The target is small ribosomal subunit protein uS19c.

Target sequence: MARSSKRGPFVANHLIREIRNLNIQKKRKLITTWSRASAIVPIMIGHTIAVHNGREHLPIYVTDRMVGHKLGEFVPTRNFRGHAKSDKGSRR

Starting nanobody (VHH), numbered sequentially along the chain: QLQLVESGGGLVQAGGSMRLSCAASGSISGYIMGWHRQAPGKQRELVAAIVRGEAFYDDSVKGRFTISRDNTKNTVYLQMNSLKVEDTAVYYCARSGYGPGGKYYWGQGTQVTVSS

Predicted complex (target, then binder):
């Protein structure tokens, strides 16, 4: 019987390192990442992160409401029809 | 639905300058506005973005390009100085929302060709 090990937040090391450095310097720089699977954690709030969607990097601005989600949830992919179809959204 | 229309592209000699404009059919206030470019045979890449009044640039254009916005005209600009042949690409304007559920809107693109 195998258990999933995804209970804790995964955040790519390069992403955490870059965000920590920018916070220490009190600077903002466009943070580029391919890590769609990284969770959004509080130290990321207020940063702009360019996340790859399978074709290109798209900028997102991280807010407190995004904490706990994964970066990839906020950038569309070229083949994400199933996600879009199954998520009707309250605005509809 | 939002429409974005780029203009200002064309042919320019290396070392020259050019200003691109992106007119939006709706408000750009409170949104991330960006310029992307796609050179022949390459993937589209983010060139510059303006987020909450701050400008961000790809390292390849930093110091040469300036993004700006005029919220009263719903227009975003890209001033391109010291142009190089490798800046040749189709340039696209984009608007993306903040937070979850934001949509990305793209313009049709404007060609910039830098000749040596």
């Amino acid at each position: 019987m195998a258990r999933s090990s995804k209970r804790g937040p995964f955040v790519a090391n390069h992403l955490i390192r870059e965000i920590r450095n920018l916070n220490i310097q009190k600077k903002r720089k466009l943070i580029t990442t391919w890590s769609r699977a990284s969770a959004i954690v509080p130290i990321m709030i207020g940063h702009t992160i360019a996340v790859h969607n399978g074709r290109e990097h798209l900028p997102i601005y991280v807010t407190d409401r995004m904490v706990g989600h994964k970066l990839g949830e906020f950038v569309p992919t070229r083949n994400f029809r199933g996600h879009a179809k199954s998520d009707k959204g309250s605005r509809r | 639905q939002l429409q974005l229309v780029e203009s200002g592209g064309g042919l320019v000699q290396a070392g020259g300058s050019m200003r691109l404009s992106c007119a939006a059919s709706g408000s750009i206030s409170g949104y991330i506005m960006g310029w992307h470019r796609q050179a022949p045979g390459k993937q589209r890449e983010l060139v510059a973005a303006i987020v909450r009044g701050e400008a961000f640039y790809d390292d390849s254009v930093k110091g040469r390009f300036t993004i700006s916005r005029d919220n009263t005209k719903n227009t975003v600009y890209l001033q391109m100085n010291s142009l190089k042949v490798e800046d040749t690409a189709v340039y696209y304007c984009a608007r993306s929302g903040y937070g979850p559920g934001g949509k990305y809107y793209w313009g049709q693109g404007t060609q910039v060709t830098v000749s040596s």

Every structure and outcome here reflects how a prediction model sees the interface, and none is a laboratory measurement.

## Candidate 1: Glu54 to Tyr

Changing Glu54 to Tyr in the binder's CDR2 gives a predicted loss against the starting design, which serves as the reference until a candidate beats it. Glu54 forms a salt bridge with the target's Arg28. Tyrosine still rests against that arginine but has no negative charge, which probably makes it a poorer partner.

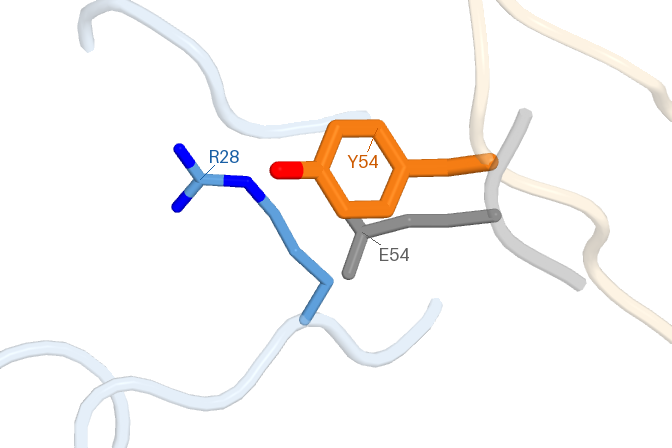
Glu54 to Tyr beside target Arg28, with the old side chain gray, the new one orange and the target blue. Dashes in these pictures mark polar contacts in a single prediction; some don't hold up in repeat predictions, and the text doesn't count them.

## Candidate 2: Tyr104 to Leu

In CDR3, Tyr104 to Leu comes out far behind in the prediction. The tyrosine lies against the target's Leu58 and Pro76 and hydrogen-bonds to the backbone of its Pro59. A leucine side chain cannot make that bond, but the candidate has no reliable placement on the target, so the cause is uncertain.

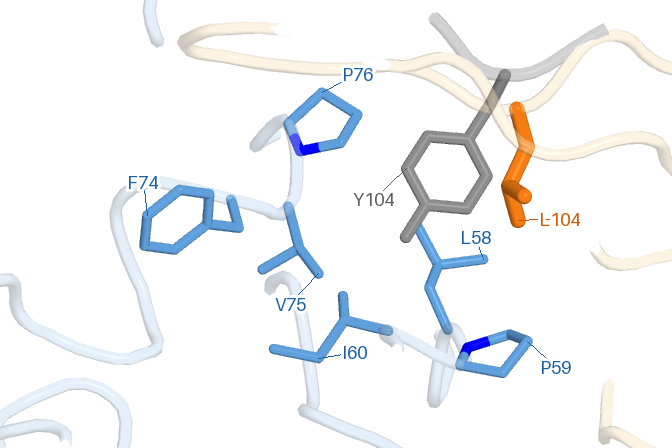
Tyr104 to Leu, laid onto the reference pose, with target Leu58 to Ile60 and Phe74 to Pro76.

## Candidate 3: Phe56 to Tyr

The predicted effect of Phe56 to Tyr, in CDR2, is negative. Both rings contact the target's Arg28, Lys29, Leu30 and Thr48, yet the binder shifts and its Tyr104 loses touch with target Pro76. Accommodating one extra hydroxyl may therefore disturb packing elsewhere.

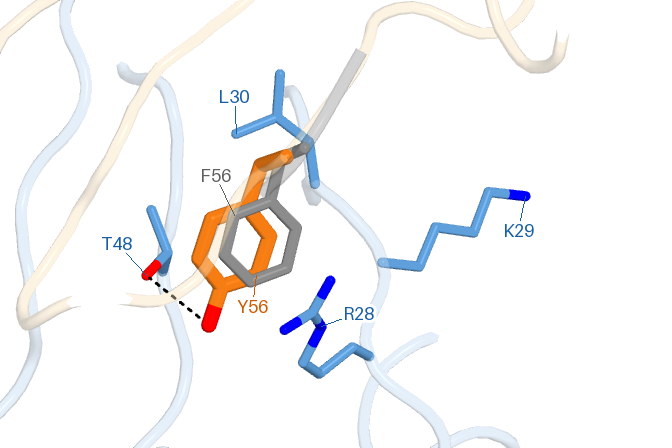
Phe56 to Tyr among target Arg28, Lys29, Leu30 and Thr48.

## Candidate 4: Glu54 to Asp, Tyr98 to Asn

Together, Glu54 to Asp in CDR2 and Tyr98 to Asn in CDR3 are predicted to be harmless, with no gain to carry forward. The shorter aspartate loses the salt bridge to target Arg28. Where Tyr98 only leans on target Tyr61, asparagine also hydrogen-bonds to that residue's backbone and touches target Met66. A cost and a benefit may be cancelling.

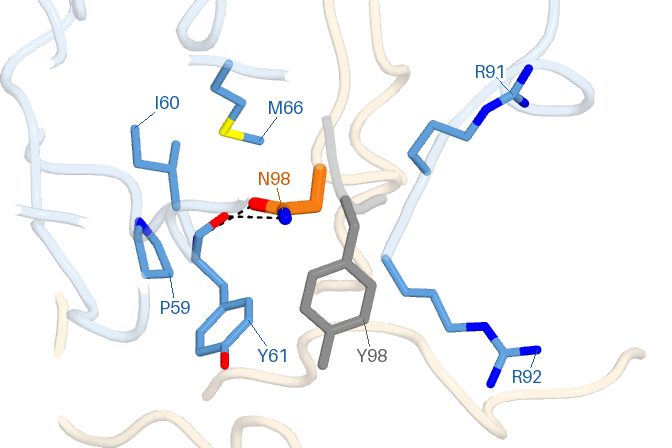
Tyr98 to Asn, with the old binder laid onto the new pose, near target Pro59 to Tyr61 and Met66.

## Candidate 5: Phe56 to Trp, Tyr104 to Asp

Pairing Phe56 to Trp with Tyr104 to Asp brings a large predicted loss, and no dependable pose emerges. Tryptophan could crowd the patch around target Leu30, while aspartate puts a charge where a ring meets the target's nonpolar Leu58 and Pro76. Either replacement, or both, could be responsible.

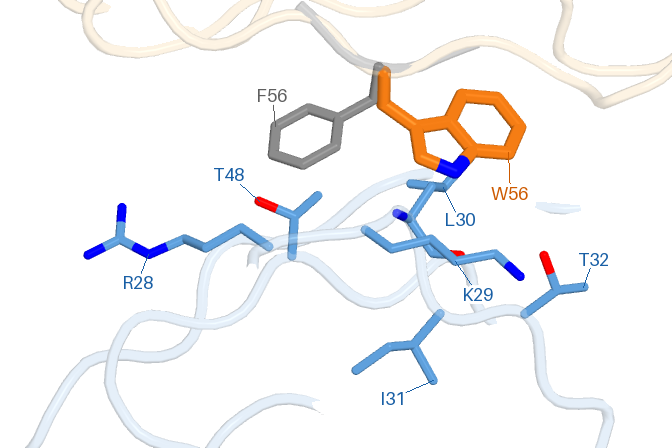
Phe56 to Trp, laid onto the reference pose, with target Arg28 to Thr32 and Thr48.

## Candidate 6: Glu54 to Ile

Glu54 to Ile is predicted to diminish binding. A branched hydrocarbon cannot reproduce glutamate's salt bridge with target Arg28, and the binder's position becomes uncertain. As with tyrosine, the result suggests that a hydrophobic surface is a poor substitute for the acid here.

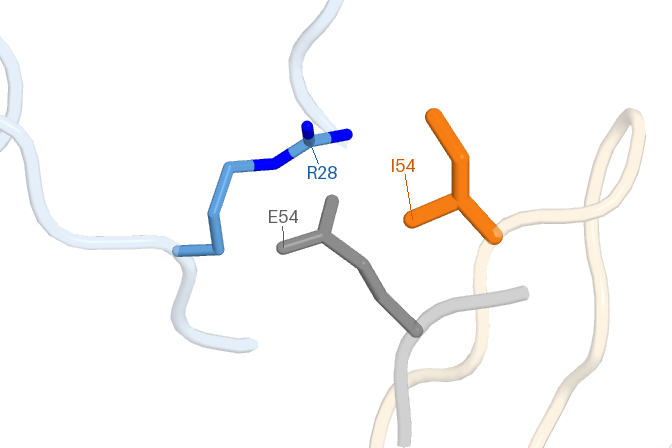
Glu54 to Ile next to target Arg28.

## Candidate 7: Glu54 to Tyr, Tyr104 to Trp

With Glu54 to Tyr and Tyr104 to Trp, the predicted effect is strongly negative, and the new contacts cannot be trusted. The first replacement removes the salt bridge to target Arg28 and is already unfavorable alone. The deeper loss hints that bulky tryptophan also fits poorly beside target Leu58 and Pro76.

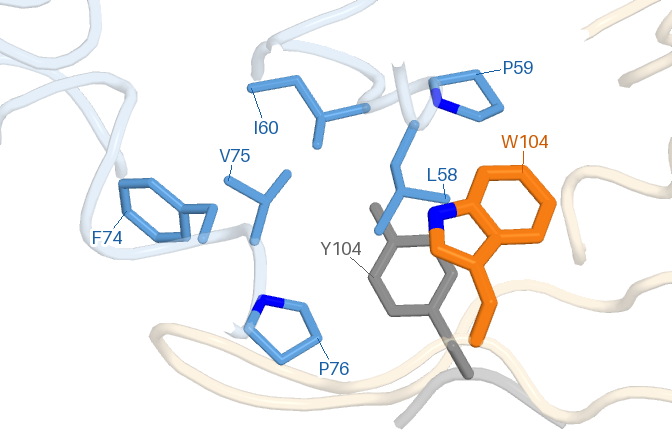
Tyr104 to Trp, laid onto the reference pose, with target Leu58 to Ile60 and Phe74 to Pro76.

## Candidate 8: Val51 to Trp, Tyr104 to Arg

Val51 to Trp in CDR2, combined with Tyr104 to Arg, comes out about level in the prediction, so the reference stays. The pose, however, is different. Val51 touches the target's Thr48 and Tyr61, whereas tryptophan meets its Pro9, Val11, Ile16, Val41 and Pro42. Binder residue 104 leaves the area of target Leu58 and hydrogen-bonds to the backbone of target Val67. The tie thus says little about either replacement at the original site.

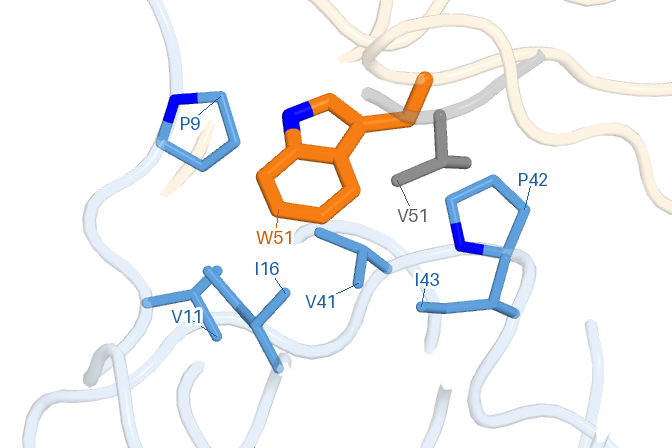
Val51 to Trp, with the old binder laid onto the new pose, near target Pro9, Val11, Ile16 and Val41 to Ile43.

## Candidate 9: Glu54 to Lys

Reversing a charge with Glu54 to Lys is predicted to be very harmful. The model finds no convincing pose, but repulsion is a plausible cause: the acid that pairs with target Arg28 becomes another positive group. This would explain why lysine fares worse than uncharged tyrosine or isoleucine.

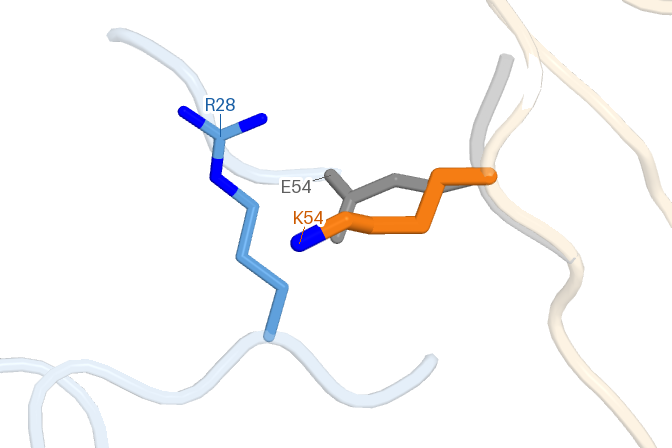
Glu54 to Lys, laid onto the reference pose, beside target Arg28.

## Candidate 10: Tyr98 to Arg, Tyr104 to Arg

Two CDR3 replacements, Tyr98 to Arg and Tyr104 to Arg, produce a predicted loss. In the reference, Tyr98 meets target Tyr61, and Tyr104 meets target Leu58 and Pro76. Flexible, charged side chains may suit this largely nonpolar surface less well, though the pose is too uncertain to show it.

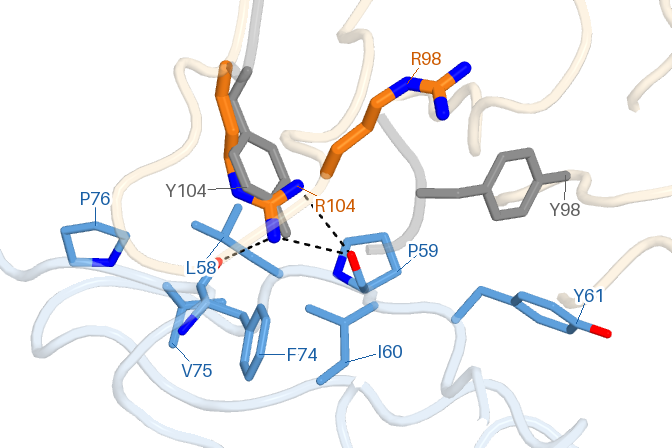
Tyr98 to Arg and Tyr104 to Arg with target Leu58 to Tyr61 and Phe74 to Pro76.

## Candidate 11: Gly99 to Tyr

Gly99 to Tyr, in CDR3, has an essentially neutral predicted effect and is not kept. Glycine only grazes target Phe74, and despite a shift in pose, tyrosine does no more. A large side chain seems to offer little unless it finds a surface to cover.

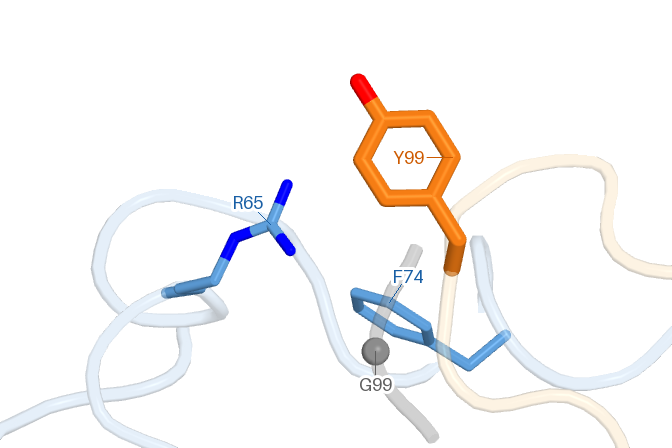
Gly99 to Tyr, with the old binder laid onto the new pose, near target Arg65 and Phe74.

## Candidate 12: Val51 to Tyr, Tyr104 to Ala

The candidate carrying Val51 to Tyr and Tyr104 to Ala falls far behind in the prediction and cannot be placed with confidence. Tyrosine may be too large where valine meets target Thr48 and Tyr61. Alanine gives up the ring that contacts target Leu58 and Pro76. Their separate effects are unknown.

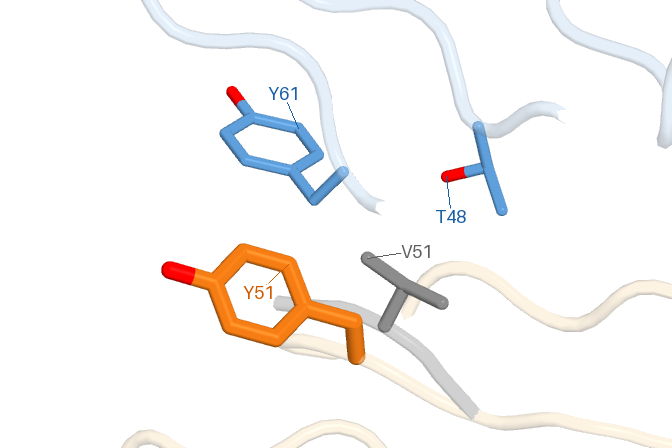
Val51 to Tyr, laid onto the reference pose, with target Thr48 and Tyr61.

## Candidate 13: Pro100 to Phe

Pro100 to Phe, in CDR3, is predicted to be harmless but no improvement, so proline stays. Phenylalanine preserves proline's contact with target Phe74 and also reaches target His69. The contacts do not explain why this extra reach earns nothing.

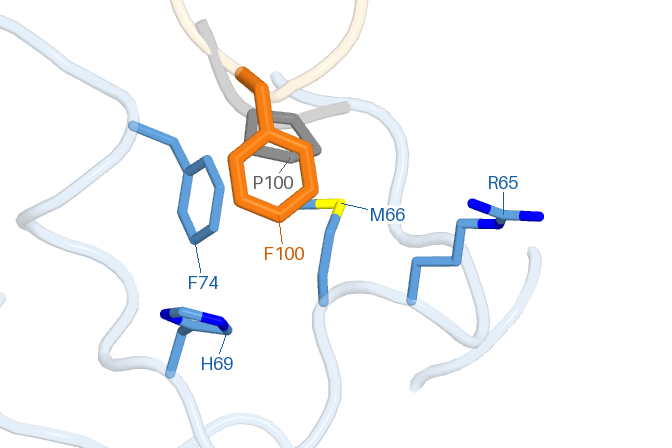
Pro100 to Phe near target Arg65, Met66, His69 and Phe74.

## Candidate 14: Phe56 to Arg

A predicted loss follows from Phe56 to Arg. Arginine still touches the target's Arg28 and Leu30 and adds a hydrogen bond to the Arg28 backbone, but it gives up target Lys29 and Thr48. It also brings a positive charge close to that of Arg28. Repulsion and reduced packing probably outweigh the new bond.

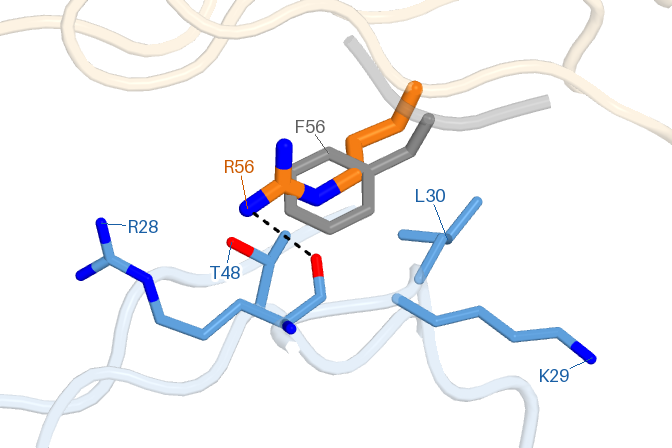
Phe56 to Arg among target Arg28, Lys29, Leu30 and Thr48.

## Candidate 15: Phe56 to Leu, Ser96 to His

Phe56 to Leu in CDR2 and Ser96 to His in CDR3 together yield a predicted gain, and this candidate becomes the reference. Leucine keeps the ring's contacts with target Arg28, Lys29, Leu30 and Thr48, so an aromatic residue appears unnecessary. Histidine settles against target Pro59, which serine hardly reaches. The pose shifts, and binder Glu54 loses its salt bridge while still touching target Arg28. Better packing may compensate, but neither replacement can take the credit alone.

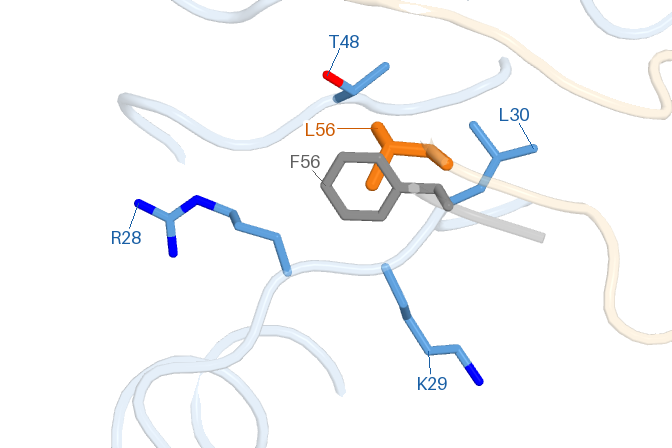
Phe56 to Leu among target Arg28, Lys29, Leu30 and Thr48.

## Candidate 16: Arg52 to Ile, Glu54 to Arg

Arg52 to Ile and Glu54 to Arg, both in CDR2, are predicted to diminish binding sharply against the new reference, leaving no credible pose. Arg52 normally lies against target Tyr61, and Glu54 against target Arg28. A positive charge at position 54 recalls the lysine result, although shortening residue 52 may contribute too.

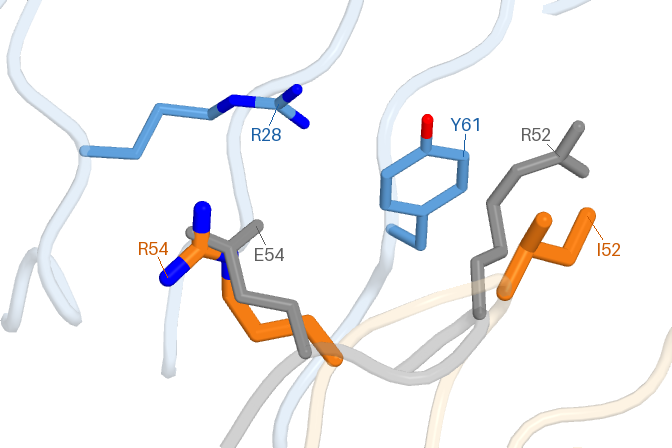
Arg52 to Ile and Glu54 to Arg with target Arg28 and Tyr61.

## Candidate 17: His96 to Trp, Tyr98 to Met

His96 to Trp with Tyr98 to Met comes out behind in the prediction. Tryptophan trades histidine's packing against target Pro59 for a hydrogen bond to its backbone and contacts with target Leu58, Val75 and Pro76. Methionine reaches target Tyr61, whereas Tyr98 has no consistent partner in this reference.

Elsewhere, binder His36 hydrogen-bonds to the backbone of target His57, and binder Glu54 regains its salt bridge. However, binder Ile32 leaves target Tyr61, and binder Tyr104 loses a hydrogen bond to the backbone of target Phe74. These losses may matter, but the contacts give no clear explanation.

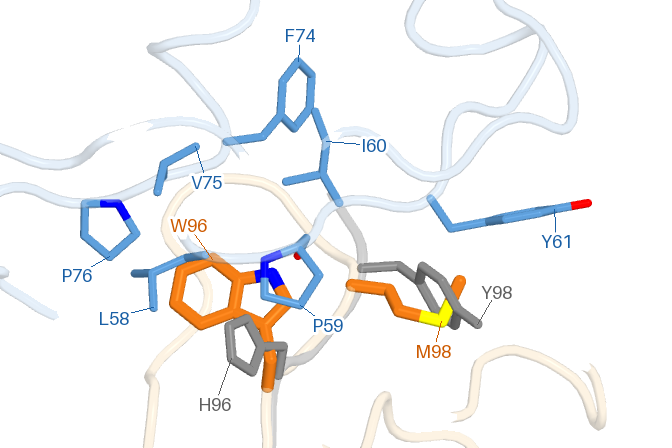
His96 to Trp and Tyr98 to Met with target Leu58 to Tyr61 and Phe74 to Pro76.

## Candidate 18: Tyr98 to Asn

On its own, Tyr98 to Asn is predicted to boost binding, and it joins Leu56 and His96 in the reference. A ring with no stable target contact gives way to a small amide that touches target Tyr61 and hydrogen-bonds to its backbone. That bond is the likely benefit. It also appears in candidate 4, where Glu54 to Asp may mask its value.

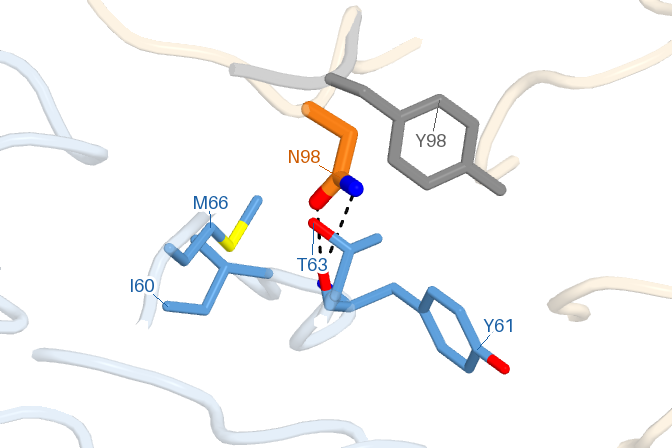
Tyr98 to Asn near target Ile60, Tyr61, Thr63 and Met66.

## Candidate 19: Tyr104 to Ser

Tyr104 to Ser is predicted to be helpful and is carried forward. By now the tyrosine rests only against target Leu58, which serine scarcely brushes. Meanwhile, Asp59 in the binder's framework gains a salt bridge with target Lys29, so the benefit may be indirect. All earlier replacements at position 104 start from the original design, where tyrosine has a larger role. The intervening changes may make it dispensable, though serine is untested in that original setting.

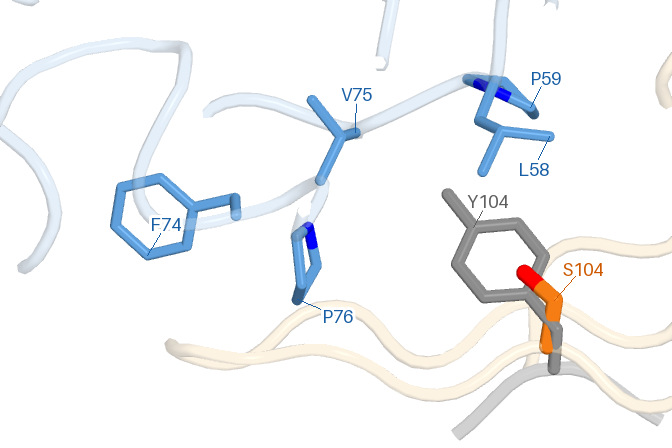
Tyr104 to Ser with target Leu58, Pro59 and Phe74 to Pro76.

## The resulting design

Candidate 19 is the best overall and comes out far ahead of the start in the prediction, with a confidently modelled interface. It carries Phe56 to Leu, Ser96 to His, Tyr98 to Asn and Tyr104 to Ser.

Final sequence: QLQLVESGGGLVQAGGSMRLSCAASGSISGYIMGWHRQAPGKQRELVAAIVRGEALYDDSVKGRFTISRDNTKNTVYLQMNSLKVEDTAVYYCARHGNGPGGKSYWGQGTQVTVSS

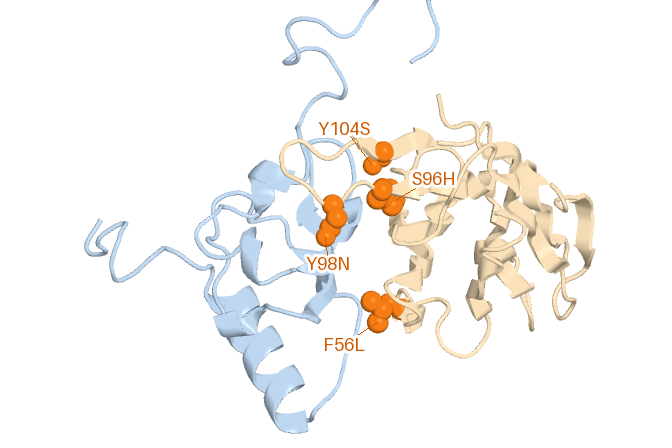
The whole final complex, with the target pale blue, the binder pale orange and side chains that differ from the start as orange spheres.

## What this target wants

The predictions favor a binder that covers the target strand from Leu58 to Tyr61. The binder's Ile32, Leu46, Val51, Arg52, His96 and Trp106 supply the packing, and a small amide at position 98 bonds to the strand's backbone. Nearby, binder Pro100 meets target Phe74, and binder Gly101 forms a backbone hydrogen bond with target Glu73.

At the target's Arg28 to Leu30 patch, the favored binder has glutamate at 54 and a medium-sized nonpolar residue at 56, with leucine tested only alongside His96. Salt bridges link binder Asp59 to target Lys29 and binder Arg44 to target Glu56.

The predictions discourage positive charge near target Arg28, hydrophobic substitutes for Glu54, and rings larger than phenylalanine at 56. Extra bulk at 99 or 100 offers no advantage. Position 104 depends on its surroundings: nothing tried beats tyrosine in the starting design, but serine is favored once Leu56, His96 and Asn98 are in place.